Scientist: The target is a two-component system response regulator from Gammaproteobacteria, possibly a single domain of it: MSDDKSNYSRSGSIKNILIADDSNTERTHLKKILESAGYVVTEAPSGSKAFELAKSNMPDLILLDIIMDDGDGYQTCRKLKRAPETSDIPVIMVSSKQNDVDRKWALKLGALDYIVKPYNDEDLIQRLSEV

The starting binder is a nanobody: DVQLVESGGGLVQPGGSLRLSCAASGDVSSIDSMGWYRQAPGKQRELVATIMRDGDTLYADSVKGRFTISRDNAKNTVYLQMNSLRPEDTAVYYCNALTEGPYYLGDEYWGQGTLVTVSS

In silico complex, binder last:
Amino acid sequence: MSDDKSNYSRSGSIKNILIADDSNTERTHLKKILESAGYVVTEAPSGSKAFELAKSNMPDLILLDIIMDDGDGYQTCRKLKRAPETSDIPVIMVSSKQNDVDRKWALKLGALDYIVKPYNDEDLIQRLSEV
Amino acid sequence: DVQLVESGGGLVQPGGSLRLSCAASGDVSSIDSMGWYRQAPGKQRELVATIMRDGDTLYADSVKGRFTISRDNAKNTVYLQMNSLRPEDTAVYYCNALTEGPYYLGDEYWGQGTLVTVSS
């Protein structure tokens, strides 16, 4: 069955990124970083809006903050990975939580990777180029 | 649609033990995972332990080997056995549940919390 292109997901084909963070400051900072690297960015201020936009816009990648006011990003990640229409979109968690259990929980819920804030802008872009 | 009620908190000496209970009611068949979080004064709420529907568990490193999460499916109750308690474990402990719903529209539920005080 294996799709060889899906097995080589490290291509530079990502163009459209959805970012979900309820902090206007952090979301704006991340948007600027991504846009200056050439990505097209869709913003969600909440997990529920992120889920709606993921379904309607079908981004190539989702960057999702764990700490959001309408619930933990863990639940949003879980919904995205369980819904057939969004389950193939890679999700990377971006969070100030540094505990190993938070990383393990995110991965168990289906996240591709886990990035701890604060991040170095260049390191972030490098990691996204390797997706 | 899901209510969570914690119990078992209290005052205990360092080195002591407590067992927390979280009884779920309402639409309990929709619950996919349950867990415990804690929040000490002035700190962010932190994940302590989780148990999935299939029995898989995860623990924070700070509690691994001292705390055990378990579930009684007949009673829809999750337990946190806390041994070798330290003053650093002092916090309000919250029960959490993640549910499944139609069209993948599950929700997250929290209990009211139960206070654990480890007095040195």

Numbering each chain sequentially, how does the nanobody sit?

Colleague: The structures and binding changes here all come from computation, not experiment. It lies against a largely helical surface. Binder Leu47, Thr50, Met52 and Leu58 gather around target Trp105, while binder Asp32, Asp56 and Glu100 form salt bridges with target Arg78, Lys108 and Arg82, respectively.

Scientist: What does the mutation E108L, in CDR3, do?

Colleague: It is predicted to weaken binding. Binder Glu108 sits near the like charge of target Asp72. Leucine removes that charge, yet the candidate has no reliable placement, perhaps because this polar patch suits a greasy side chain poorly.

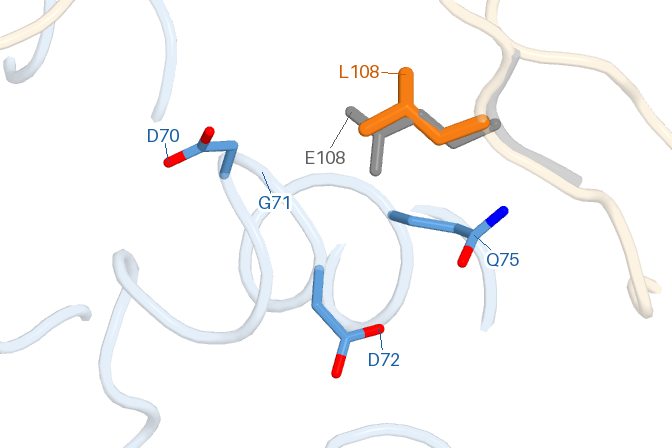
E108L near target Asp70, Asp72 and Gln75, with the old side chain gray, the new orange and target residues blue. Here and below, any dashes link polar atoms that lie close in one sampled model; the discussion ignores those that don't recur across predictions.

Scientist: And the opposite charge, E108R?

Colleague: That is computed to be strongly unfavorable. Arginine might pair with target Asp72, but no dependable pose emerges, so relieving that repulsion seems insufficient.

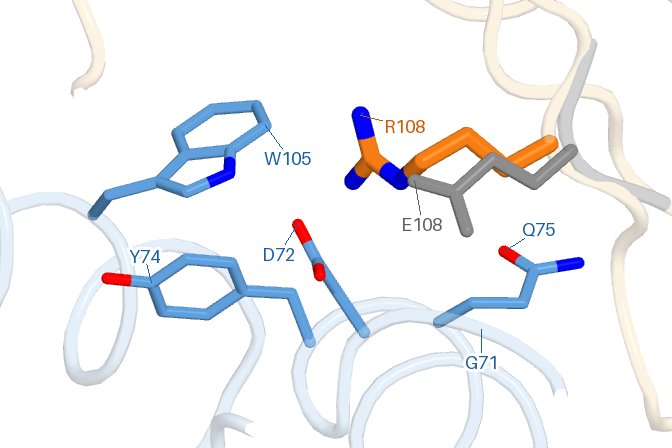
E108R overlaid on the earlier pose, near target Asp72, Tyr74 and Gln75.

Scientist: How about M52Y with E108Y?

Colleague: Predicted binding weakens sharply. Met52, in CDR2, rests against target Trp105 and Lys108; with the tyrosines, the placement is uncertain. Either ring could be too bulky.

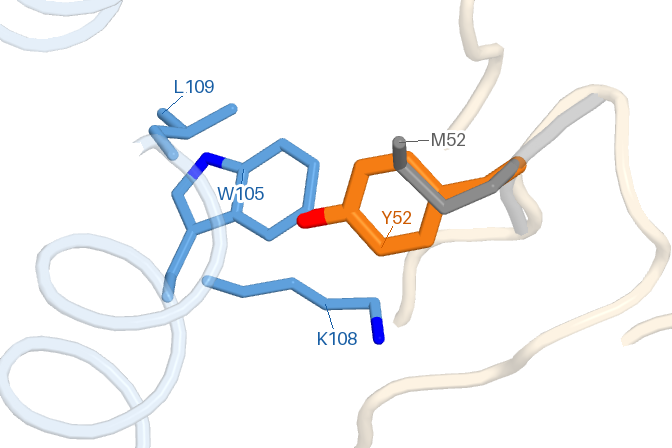
M52Y overlaid on the earlier pose, beside target Trp105, Lys108 and Leu109.

Scientist: Y103D, in CDR3?

Colleague: It is predicted to strengthen binding, and becomes the incumbent. Neither residue keeps a steady target contact, so contacts don't explain the gain. Extra negative charge may suit this basic surface.

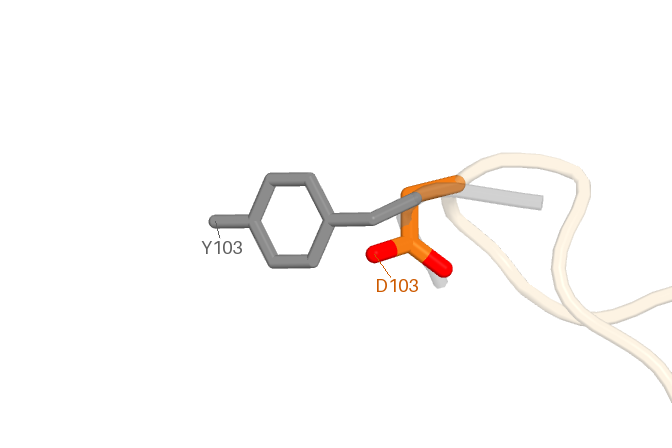
Y103D, with no target residue close enough to draw.

Scientist: What about D56E, in CDR2?

Colleague: Computed binding is essentially unchanged, so Asp56 stays. Both acids form a salt bridge with target Lys108, and the longer glutamate also leans against it, to no evident benefit.

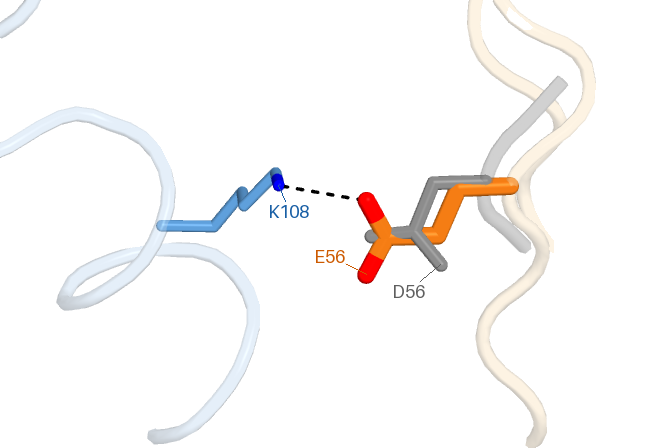
D56E beside target Lys108.

Scientist: T50F, in the same loop?

Colleague: The mutation is computed to be unfavorable. Binder Thr50 touches target Trp105, whereas phenylalanine leaves the pose in doubt. There may be no room for a ring.

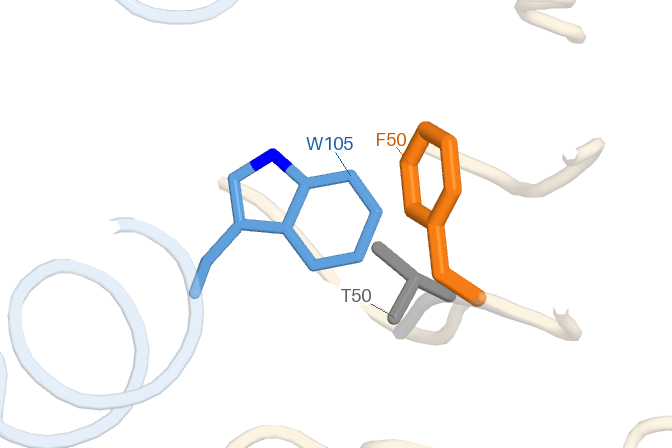
T50F beside target Trp105.

Scientist: Take L98W, E100D, Y104G and E108Q together.

Colleague: They make no appreciable predicted difference, and the incumbent stands. Binder Trp98 extends leucine's contact with target Arg78 to Tyr74, Gln75 and Trp105. Binder Asp100 pairs with target Arg78 as well as Arg82, and binder Gln108 merely grazes the target. But glycine gives up binder Tyr104's contacts along target Arg82 to Glu85, leaving a backbone hydrogen bond to Arg82. Gains and losses may cancel.

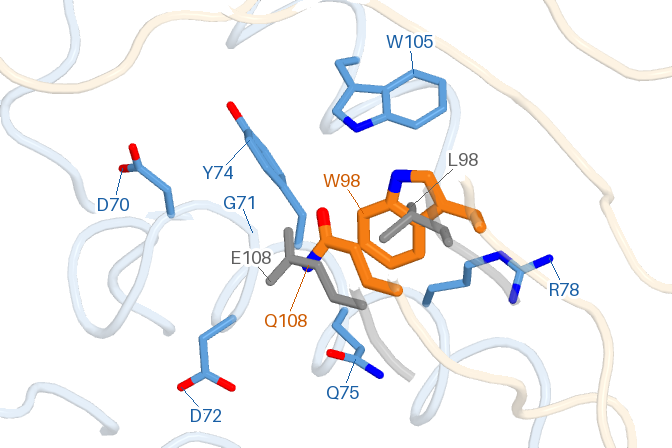
L98W and E108Q near target Asp72, Tyr74, Gln75, Arg78 and Trp105.

Scientist: L58K, in CDR2?

Colleague: It is predicted to weaken binding greatly. Binder Leu58 lies against target Lys104 and Trp105, and lysine yields no trustworthy pose. It probably trades nonpolar packing for charge repulsion.

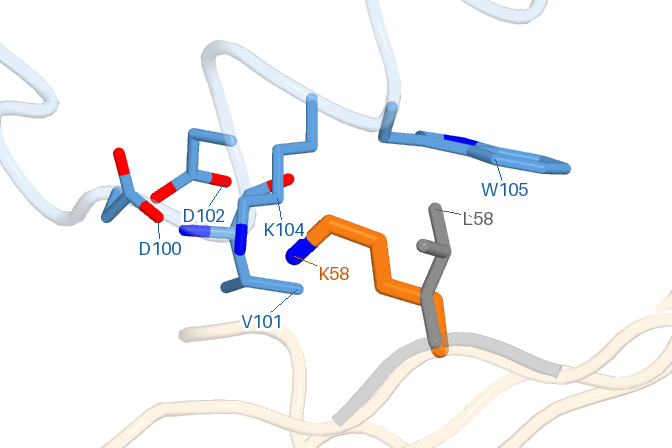
L58K overlaid on the earlier pose, near target Val101, Lys104 and Trp105.

Scientist: And just L98F with E100D?

Colleague: The pair is computed to be favorable, giving a new incumbent. Binder Phe98 reaches target Tyr74, Gln75 and Trp105, besides the Arg78 that leucine touches. Binder Asp100 bridges target Arg78 and Arg82, where glutamate pairs only with Arg82. Fuller packing and better charge pairing could both contribute.

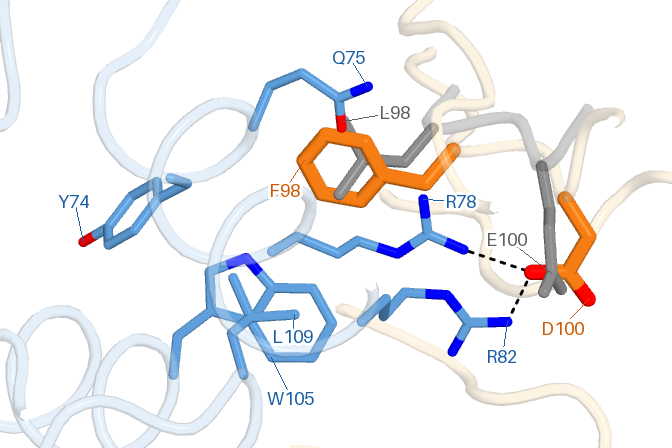
L98F and E100D with target Tyr74, Gln75, Arg78, Arg82 and Trp105.

Scientist: What does L58K do on this background?

Colleague: Again the computed effect is very unfavorable. With leucine's contacts to target Lys104 and Trp105 at stake, the placement turns unreliable, suggesting the CDR3 changes cannot compensate.

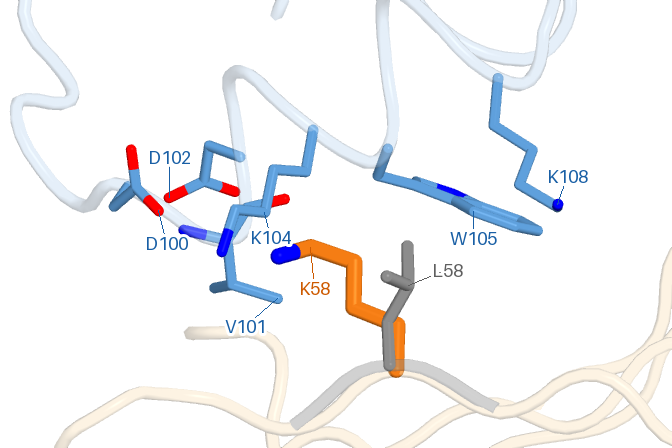
L58K overlaid on the earlier pose, near target Lys104, Trp105 and Lys108.

Scientist: Y104N, in CDR3?

Colleague: Predicted binding stays about level, and tyrosine is kept. Its contacts with target Arg82, Ala83 and Pro84 give way to a backbone hydrogen bond to Arg82. Binder Leu105 picks up target Ala83, possibly offsetting the loss.

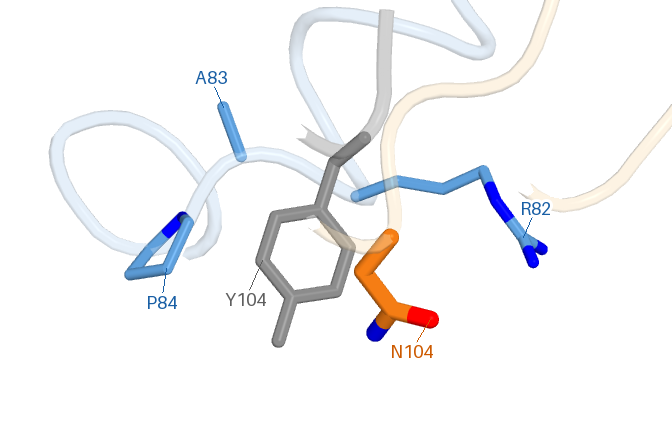
Y104N near target Arg82, Ala83 and Pro84.

Scientist: What of S33T in CDR1, with L105G, G106E and E108Q?

Colleague: This candidate is predicted to strengthen binding and takes over as incumbent. Binder Thr33 settles against target Trp105, which serine only brushes. Binder Gln108 sheds the like charge near target Asp72 and hydrogen-bonds to Gln75. Binder Gly105 loses leucine's packing against target Phe51 and Lys79, and binder Glu106 loses glycine's backbone bond to target Gln75.

The loop seems to resettle: binder Tyr104 now meets target Phe51, and binder Asp107 gains a hydrogen bond to target Gln75 and a salt bridge with Arg78. No single mutation can take the credit.

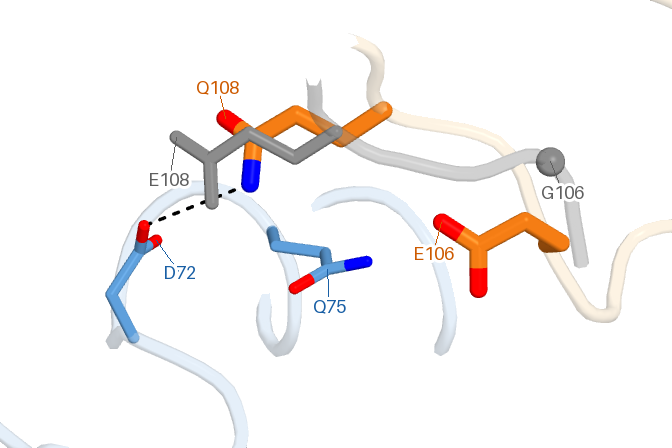
E108Q and G106E near target Asp72 and Gln75.

Scientist: T50M, D56H, D100A and Y104A?

Colleague: Together they are computed to be highly unfavorable. They remove the binder's acids facing target Lys108, Arg78 and Arg82, drop the ring against target Phe51, and enlarge a neighbor of target Trp105. No convincing pose remains; the lost salt bridges are plausible causes.

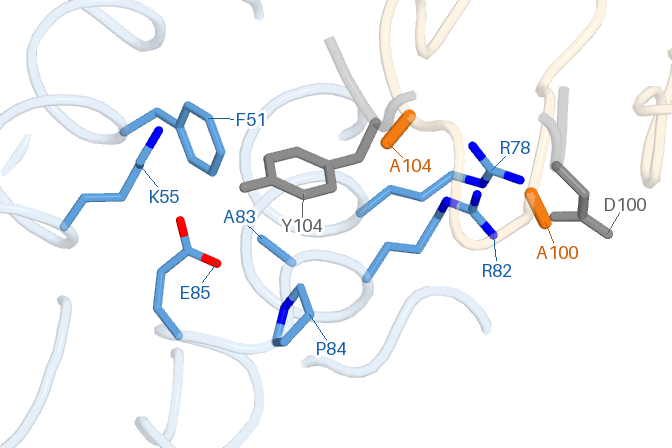
Y104A and D100A overlaid on the earlier pose, near target Phe51, Arg78, Arg82 and Ala83.

Scientist: D32W in CDR1, plus Y104V?

Colleague: Binding is predicted to weaken. Binder Trp32 touches target Arg78, Trp105 and Leu109, but forfeits aspartate's salt bridge with Arg78. Binder Val104 meets target Lys79, Arg82 and Ala83, without tyrosine's reach to Phe51. Binder Asp100 also loses its bridge to target Arg82, and binder Asp107 its bond to target Gln75. The new packing apparently doesn't repay these losses.

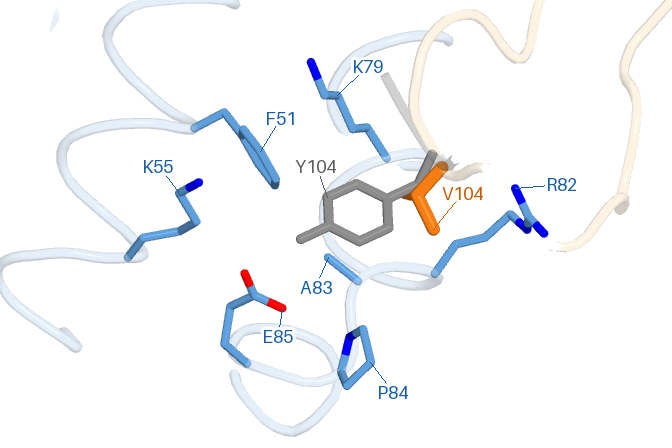
Y104V near target Phe51, Lys79, Arg82 and Ala83.

Scientist: How do D32L, D100Y, Y104D and E106K fare?

Colleague: A large weakening is predicted, with no credible placement. The binder loses Asp32 and Asp100, partners of the target arginines, along with Tyr104's packing, and gains a lysine near that basic patch. Poorer charge matching is a likely factor.

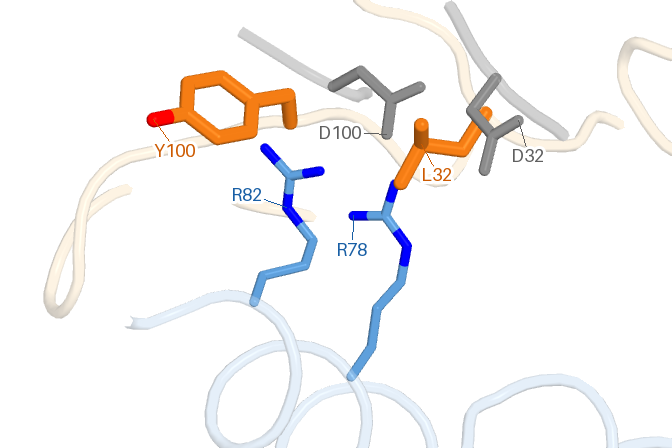
D100Y and D32L overlaid on the earlier pose, beside target Arg78 and Arg82.

Scientist: D100P with E106D?

Colleague: That is computed to be markedly unfavorable. Binder Asp106, unlike the glutamate skimming target Gln75, takes over the bridges to target Arg78 and Arg82, while binder Pro100 holds no lasting contact. Binder Leu47 and Phe98 both lose target Trp105, so the replacement bridges may cost the nonpolar fit.

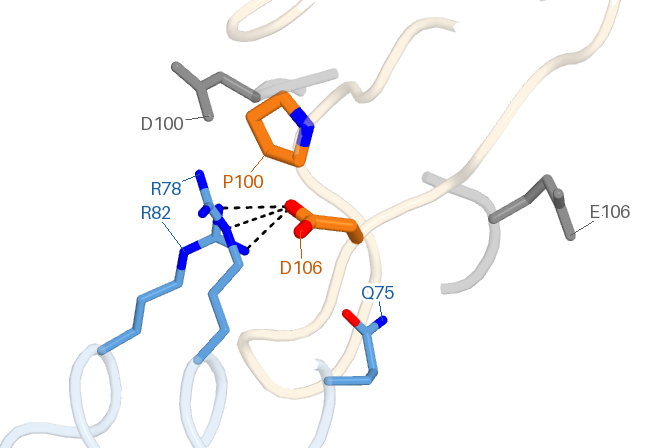
E106D and D100P near target Gln75, Arg78 and Arg82, with the old binder overlaid on the new pose.

Scientist: D107S, in CDR3?

Colleague: This mutation is predicted to weaken binding severely. Binder Asp107 engages target Gln75, Arg78 and Lys79; with serine, the pose cannot be trusted. A short, neutral side chain presumably cannot sustain that network.

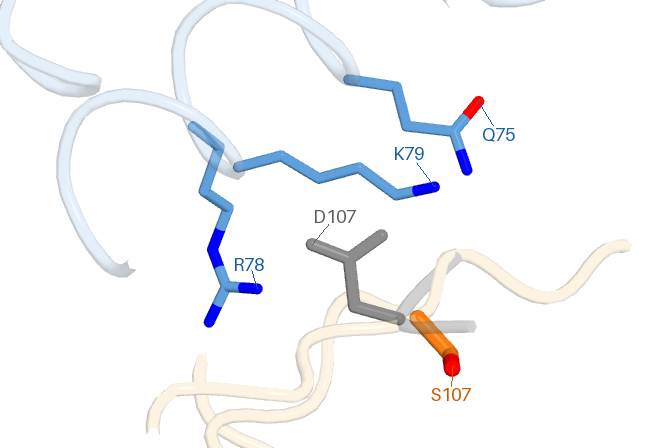
D107S overlaid on the earlier pose, near target Gln75, Arg78 and Lys79.

Scientist: And Y104Q?

Colleague: It is computed to be strongly unfavorable. Binder Tyr104 rests on target Phe51 and Ala83, and glutamine leaves the placement unresolved. Asparagine is tolerated on the earlier background, so the ring may matter more once it meets Phe51 and binder Leu105 is gone.

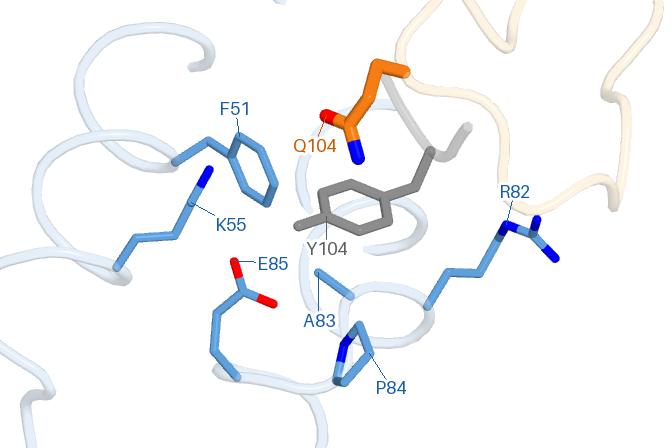
Y104Q overlaid on the earlier pose, near target Phe51, Arg82 and Ala83.

Scientist: Which design comes out best overall?

Colleague: The incumbent carrying S33T, L98F, E100D, Y103D, L105G, G106E and E108Q: DVQLVESGGGLVQPGGSLRLSCAASGDVSSIDTMGWYRQAPGKQRELVATIMRDGDTLYADSVKGRFTISRDNAKNTVYLQMNSLRPEDTAVYYCNAFTDGPDYGEDQYWGQGTLVTVSS

It is predicted to bind far more strongly than the start, with moderate confidence in the interface.

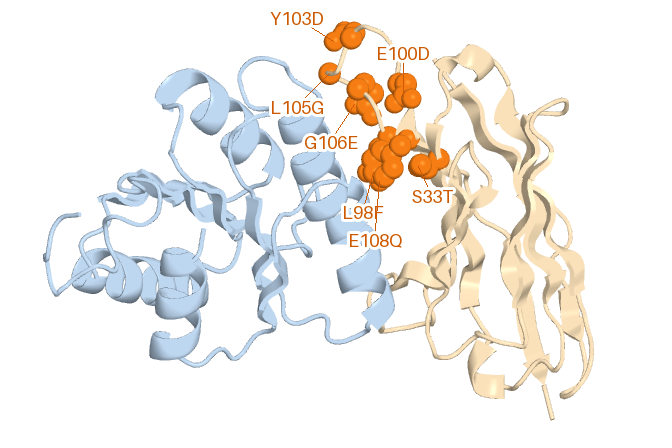
The final complex, target pale blue and binder pale orange, with side chains that differ from the start as orange spheres.

Scientist: So what does this target want from a binder?

Colleague: The predictions favor a close, largely nonpolar fit around target Trp105, from binder Thr33, Leu47, Thr50, Met52, Leu58 and Phe98. They favor acids at binder positions 32, 100 and 107 for target Arg78 and Arg82, and either acid at binder 56 for target Lys108. Binder Asp103 helps without steady contact. In the final loop, binder Tyr104 suits target Phe51, and neutral, polar binder Gln108 suits target Gln75.

On the binder, they argue against a ring at 50, lysine at 58, leucine or arginine at 108, and giving up the acids that hold the target's arginines.